# Fitting a minibinder to a greasy helical surface

Oily side chains on a protein's surface pose a chemical problem: a partner has to cover them closely enough to exclude water, without stranding the polar groups nearby. Here that surface belongs to 4-carboxymuconolactone decarboxylase from an Acidobacteriota bacterium, and the partner is a 75-residue helical minibinder.

Target sequence: MTDEEHFEKGLTMLRTMVGDAEADRIRHGWRDMSPDLERFILEFVAGRIWTRSTLDLKTRSLSTIAVLMALGRTSALELNVRMALGNGATKEEIFEVMLHMAPYAGFPAVWDGMKIASRIFSEGRTP

Starting binder: MSRLMRLFLRVVRNTLEEYERTGSGEAAFRATVRRFVGPALTPEENVFAFQGAAFLRDLVREDADEVRRFLRNFD

The target's helices present hydrophobic Phe95, Leu99, Phe107, Trp111 and Met114, alongside polar Glu96, Lys115 and Ser118. Below, residues numbered 95 and higher are the target's, and all others are the binder's. The structures and binding effects, however plausible, are predictions rather than measurements. Each design is made from the best design so far.

## Asparagine 73 to leucine, phenylalanine 74 to isoleucine

In the binder's fourth helix, Asn73 hydrogen-bonds to Ser118 and Ser122, while Phe74 rests against Phe95 and Ser118. The variant is predicted to perform better than the starting design, and both mutations carry forward.

Leu73 lies against Lys115 and Ser118, Ile74 keeps Phe95, and Leu56 now reaches Trp111. Nonpolar packing may be worth more here than hydrogen bonds that water could also supply.

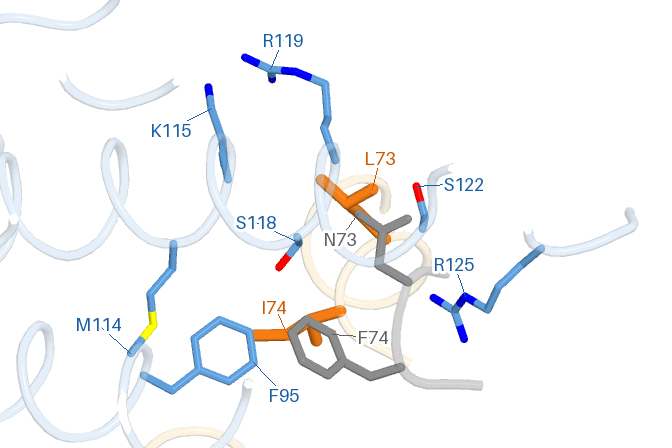
Asparagine 73 to leucine and phenylalanine 74 to isoleucine (old side chains gray, new orange), with target Phe95, Lys115, Ser118 and Ser122 in blue. In every panel, a dashed line is a polar contact in that particular model; the text goes by what most predictions agree on, which may be fewer bonds.

## Methionine 5 to leucine, isoleucine 74 to phenylalanine

Met5, in the first helix, touches Phe95, Leu99 and Met114, and Ile74 touches Phe95. With these mutations, the computed verdict is improved binding, making this the best design so far.

Leu5 gives up Met114, but the restored Phe74 covers it along with Phe95. The pair may share this patch more comfortably, though neither can be credited alone.

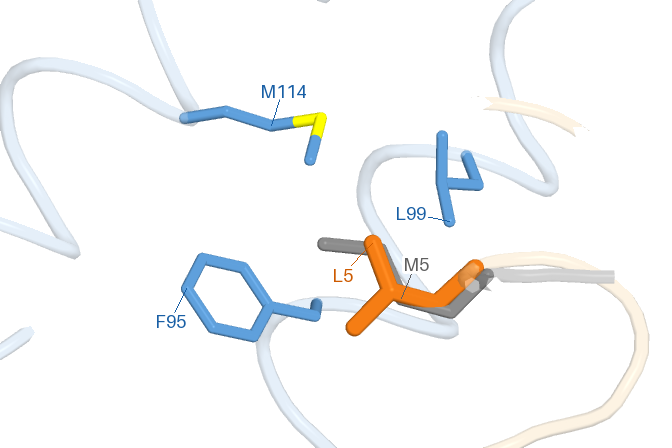
Methionine 5 to leucine, beside target Phe95, Leu99 and Met114.

## Phenylalanine 8 to isoleucine, phenylalanine 48 to methionine, glutamine 51 to glutamate

Phe8 spans Leu99, Phe107, Trp111 and Met114. In the third helix, Phe48 meets Leu99, Ala102 and Phe107, and Gln51 grazes Phe107. As a result of these mutations, much predicted affinity is lost.

Met48 and Glu51 keep the same neighbors, but Ile8 falls short of Trp111 and Met114, which makes it the likeliest culprit.

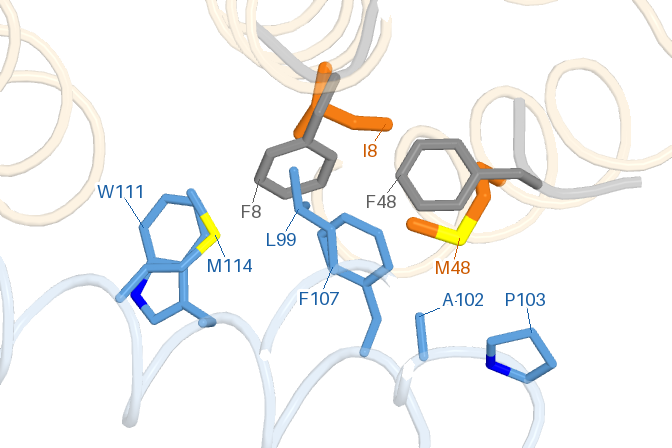
Phenylalanine 48 to methionine and phenylalanine 8 to isoleucine, with target Leu99, Phe107, Trp111 and Met114.

## Phenylalanine 48 to tyrosine, leucine 73 to isoleucine

Phe48 sits against Leu99, Ala102 and Phe107, and Leu73 against Lys115 and Ser118. Between this variant and the best design so far, the better predicted binder is the latter, by a wide margin.

Tyr48 adds a hydrogen bond to Leu99's backbone, but Ile73 loses Lys115, and Ser2 loses its hydrogen bond to Glu96. The new bond may not repay the cost of taking a hydroxyl out of water.

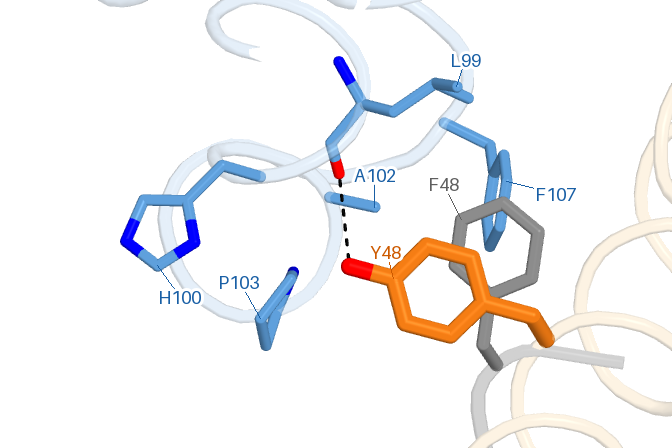
Phenylalanine 48 to tyrosine, near target Leu99, Ala102 and Phe107.

## Leucine 5 to methionine, phenylalanine 50 to leucine, leucine 73 to serine

Leu5 touches Phe95 and Leu99, Leu73 touches Lys115 and Ser118, and Phe50 has no lasting partner on the target. The variant is modelled to perform far worse than the best design so far.

Met5 trades Phe95 for Met114, Phe74 trades Met114 for Ser118, and Leu50 stays off the interface. Ser73 hydrogen-bonds to Ser118 but leaves Lys115, again suggesting that packing matters there.

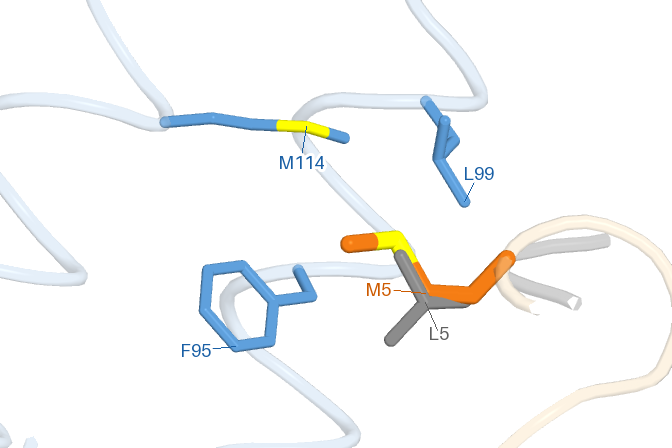
Leucine 5 to methionine, with target Phe95, Leu99 and Met114.

## Phenylalanine 8 to tyrosine, valine 12 to alanine, phenylalanine 48 to serine

Phe8 and Phe48 share Leu99 and Phe107, while Val12 leans on Trp111. If these mutations are introduced, binding is expected to be severely impaired.

No reliable pose emerges, so there are no new contacts to read. Shrinking two hydrophobic side chains while adding hydroxyls probably leaves a poor match for an oily surface.

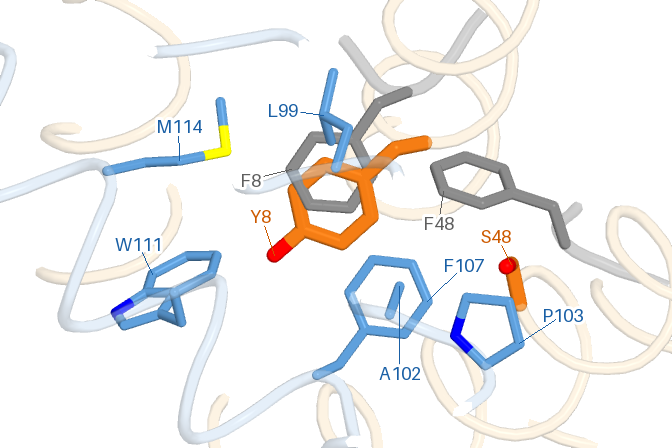
Phenylalanine 8 to tyrosine and phenylalanine 48 to serine, with target Leu99, Phe107 and Trp111.

## Leucine 5 to phenylalanine, glycine 52 to serine, glutamate 66 to aspartate

Leu5 covers Phe95 and Leu99, and Gly52 just brushes Phe107. Glu66 hydrogen-bonds to Trp111 and forms a salt bridge with Lys115. These mutations cost a great deal of computed affinity.

Phe5 adds Met114, Ser52 meets Phe107, and Asp66 keeps both polar links. However, Leu73 loses Lys115 and Phe74 loses Met114. The bulkier ring or shorter acid may shift the fourth helix, but the contacts do not clearly explain so large a drop.

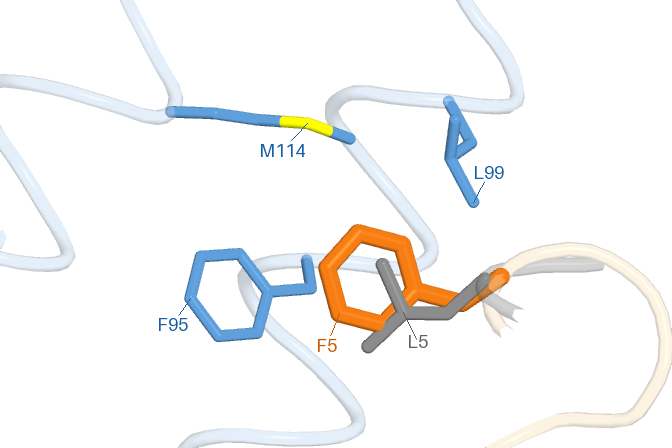
Leucine 5 to phenylalanine, beside target Phe95, Leu99 and Met114.

## Phenylalanine 48 to leucine, glutamine 51 to leucine

Phe48 contacts Leu99, Ala102 and Phe107, whereas Gln51 only skims Phe107. Of this variant and the best design so far, neither is predicted to be the clearly better binder, so the mutations are not kept.

Leu48 retains only Leu99, while Leu51 settles against Phe107. Packing gained at one position plausibly offsets packing lost at the other.

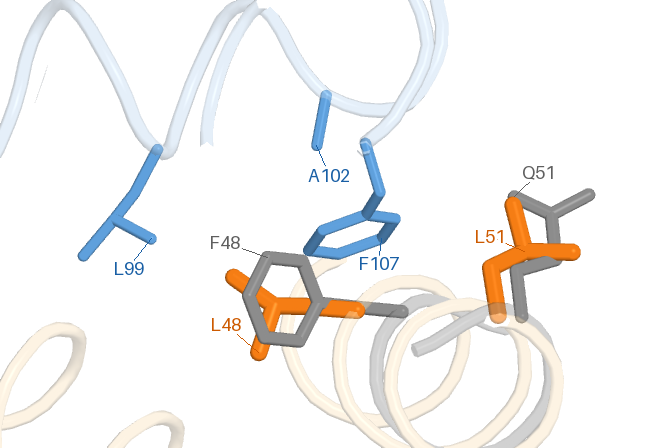
Phenylalanine 48 to leucine and glutamine 51 to leucine, with target Leu99, Ala102 and Phe107.

## Phenylalanine 8 to leucine, phenylalanine 70 to valine, phenylalanine 74 to isoleucine

These rings all touch Met114, and Phe8 and Phe70 also meet Trp111. Against the target, the variant is predicted to perform much worse than the best design so far.

Its placement is uncertain. The replacements are still hydrophobic, which suggests that size and shape matter too, whether for the interface or for the binder's own fold.

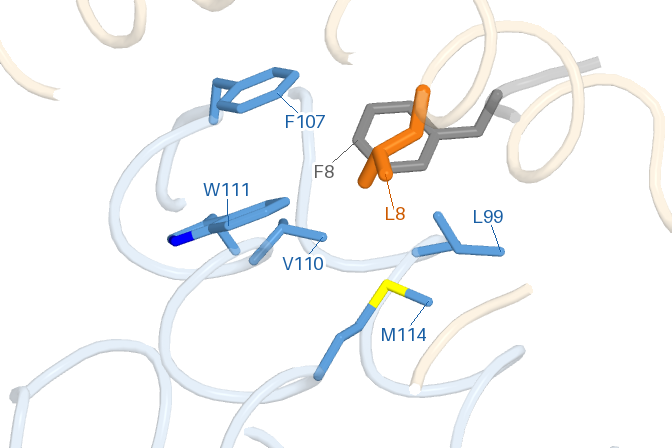
Phenylalanine 8 to leucine, with target Leu99, Phe107, Trp111 and Met114.

## Leucine 5 to phenylalanine, leucine 73 to arginine

Leu5 rests on Phe95 and Leu99, and Leu73 on Lys115 and Ser118. With both replaced, the modelled verdict is sharply impaired binding.

Phe5 gains Met114, and Arg73 leaves Lys115 to touch Arg119 and hydrogen-bond to Ser118. Packing rearranges elsewhere, and the Ser2–Glu96 and Glu66–Trp111 hydrogen bonds disappear. A positive charge near Lys115 and Arg119 may be unwelcome, though Phe5 is also suspect.

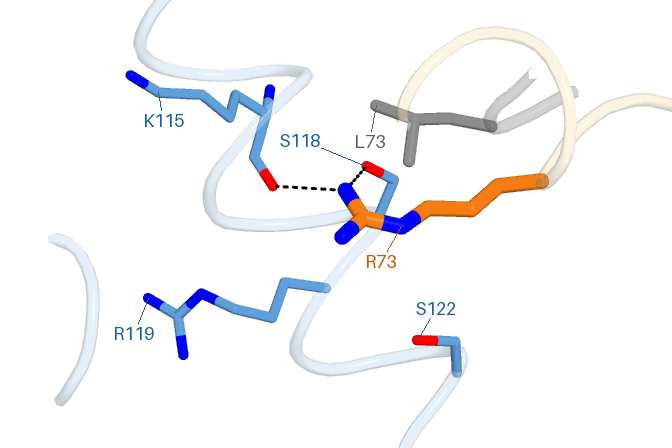
Leucine 73 to arginine, near target Lys115, Ser118 and Arg119.

## Leucine 4 to methionine, phenylalanine 55 to lysine

Leu4 touches Leu99, while Phe55 covers Phe107, Pro108 and Trp111. As a result of the mutations, predicted affinity falls steeply.

The binder cannot be placed with confidence. Methionine is a mild substitution, so the likelier cause is lysine, which brings a charge to a nonpolar patch.

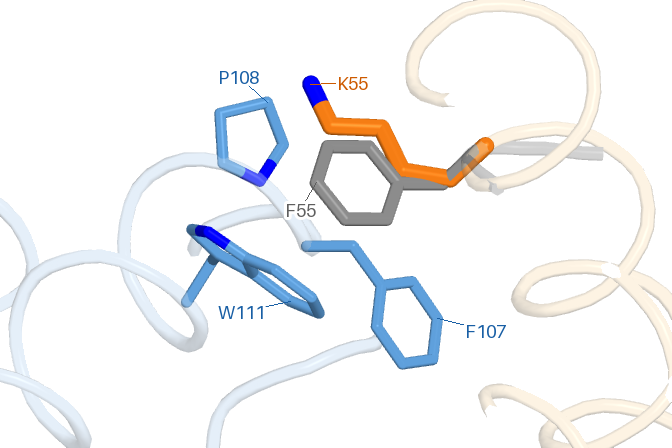
Phenylalanine 55 to lysine, with the variant laid onto the earlier design's pose beside target Phe107, Pro108 and Trp111.

## Valine 12 to threonine, phenylalanine 70 to alanine

Both original residues touch Trp111, and Phe70 extends to Met114 and Lys115. Of the two designs, the best so far is expected to be much the stronger binder.

Thr12 and Ala70 contact only Trp111. Phe74 swaps Phe95 for Trp111, and Leu73 loses both its partners, so removing the ring appears to unsettle its neighbors.

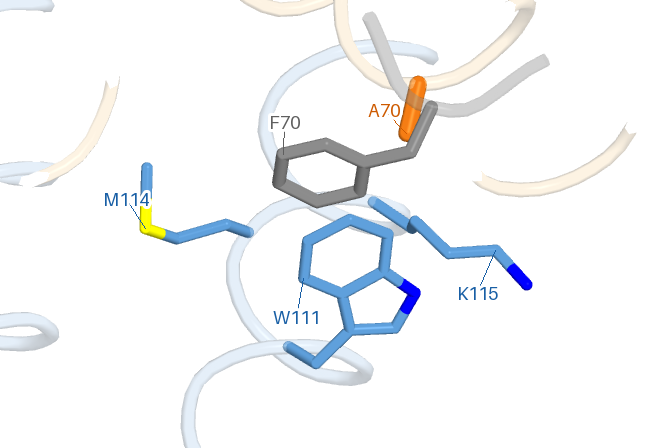
Phenylalanine 70 to alanine, with target Trp111, Met114 and Lys115.

## Phenylalanine 8 to leucine, valine 12 to leucine

Phe8 bridges Leu99, Phe107, Trp111 and Met114, with Val12 one helical turn away on Trp111. The variant's computed performance is far below that of the best design so far.

No dependable binding arrangement is found. A larger neighbor apparently cannot stand in for the ring, and might itself cause crowding.

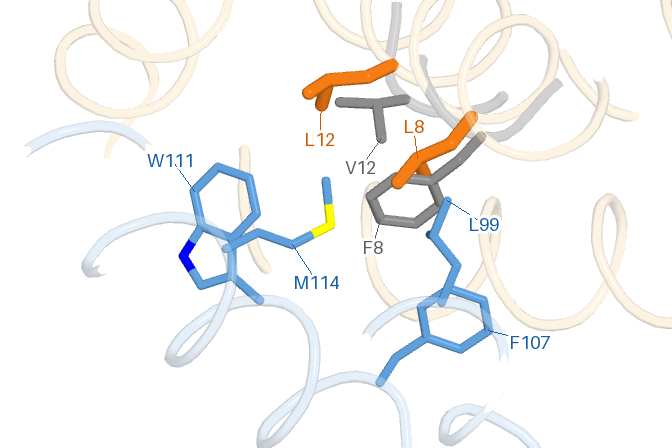
Phenylalanine 8 to leucine and valine 12 to leucine, with target Leu99, Phe107, Trp111 and Met114.

## Valine 67 to glutamate, phenylalanine 70 to tyrosine

Val67 lies against Trp111, and Phe70 against Trp111, Met114 and Lys115. If both are mutated, the predicted verdict is a large impairment of binding.

The pose is too uncertain to interpret. Burying a carboxylate and a hydroxyl near Trp111 would probably be costly, since both prefer water.

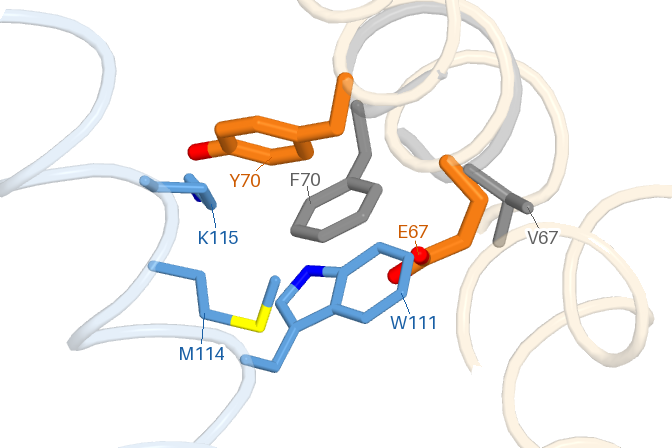
Phenylalanine 70 to tyrosine and valine 67 to glutamate, laid onto the earlier design's pose beside target Trp111, Met114 and Lys115.

## Serine 2 to glycine, valine 47 to glutamine, glycine 52 to leucine

Ser2, in a loop, hydrogen-bonds to Glu96. Val47 makes no consistent target contact, and Gly52 scarcely reaches Phe107. With these mutations, predicted affinity is gained, and all three carry forward.

Neither Gly2 nor Gln47 steadily engages the target, but Leu52 presses against Phe107. Leucine probably fills spare room and steadies the helix better than glycine, although its effect is not isolated.

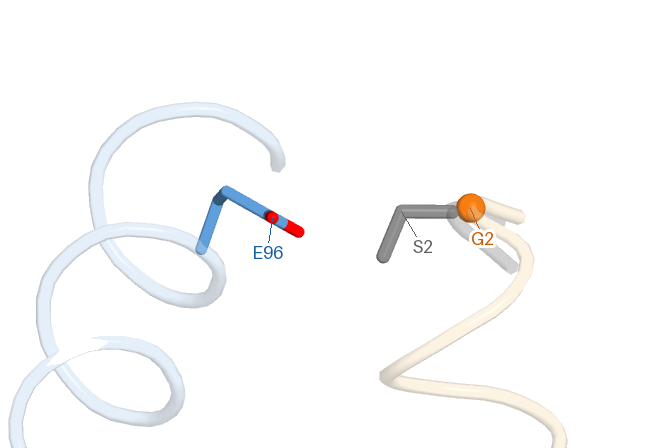
Serine 2 to glycine, near target Glu96.

## Leucine 4 to lysine, glutamate 66 to phenylalanine

Leu4 touches Leu99, and Glu66 makes its polar links to Trp111 and Lys115. Between this variant and the best design so far, the predictions strongly favor the latter.

Lys4 still meets Leu99, and Phe66 lies against Trp111 and Lys115 but cannot reproduce those links. Asp63 takes over the salt bridge and Phe70 gains contacts, yet Phe8 loses Phe107, and Val12 and Leu56 lose Trp111. The binder seems to shift at the expense of its central packing.

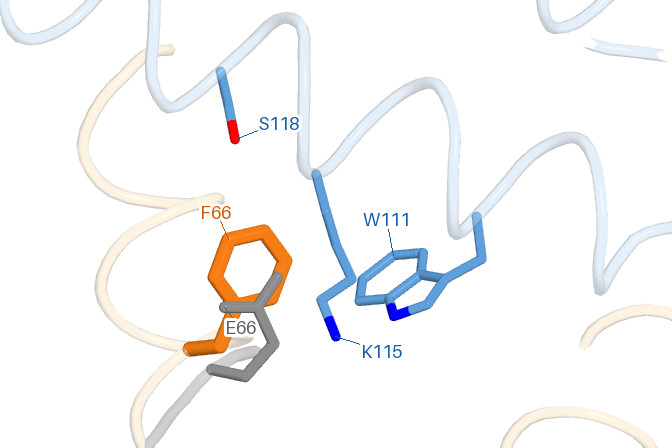
Glutamate 66 to phenylalanine, with the old binder laid onto the new pose beside target Trp111, Lys115 and Ser118.

## The resulting binder

The overall best design is the one that introduces Gly2, Gln47 and Leu52, inheriting Leu5 and Leu73. It is predicted to bind far better than the start, with a confidently modelled interface.

Final sequence: MGRLLRLFLRVVRNTLEEYERTGSGEAAFRATVRRFVGPALTPEENQFAFQLAAFLRDLVREDADEVRRFLRLFD

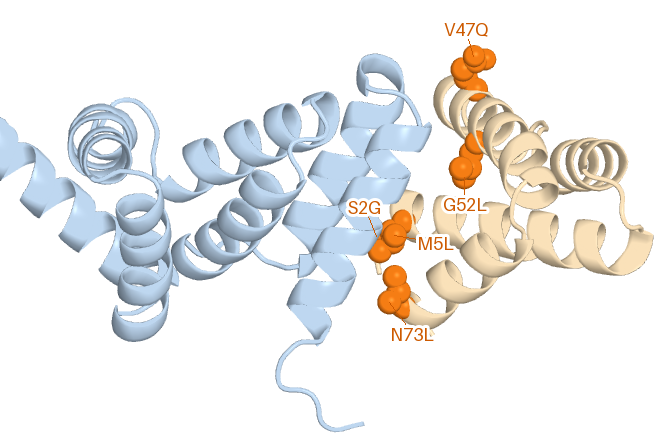
The final complex, with the target pale blue, the binder pale orange and side chains that differ from the start as orange spheres.

## What this target wants

The predictions favor an aromatic center: binder Phe8, Phe55 and Phe70 together covering target Phe107, Trp111 and Met114. Around it they favor aliphatic side chains, with Leu4 and Leu5 on Leu99, Leu52 on Phe107, Leu73 on Lys115, and Val12, Leu56, Leu59 and Val67 around Trp111. Phe48 and Phe74 extend the cover, though leucine is tolerated at 48 when paired with Leu51. Glu66 supplies the polar complement to Trp111 and Lys115, while the hydrogen bond to Glu96 appears dispensable.

Because the mutations come in groups, lessons about single positions remain inferences. Still, the predictions argue against shrinking the central rings, putting phenylalanine at position 5, trading packing for a hydrogen bond at 73, or bringing charges and hydroxyls onto the hydrophobic face.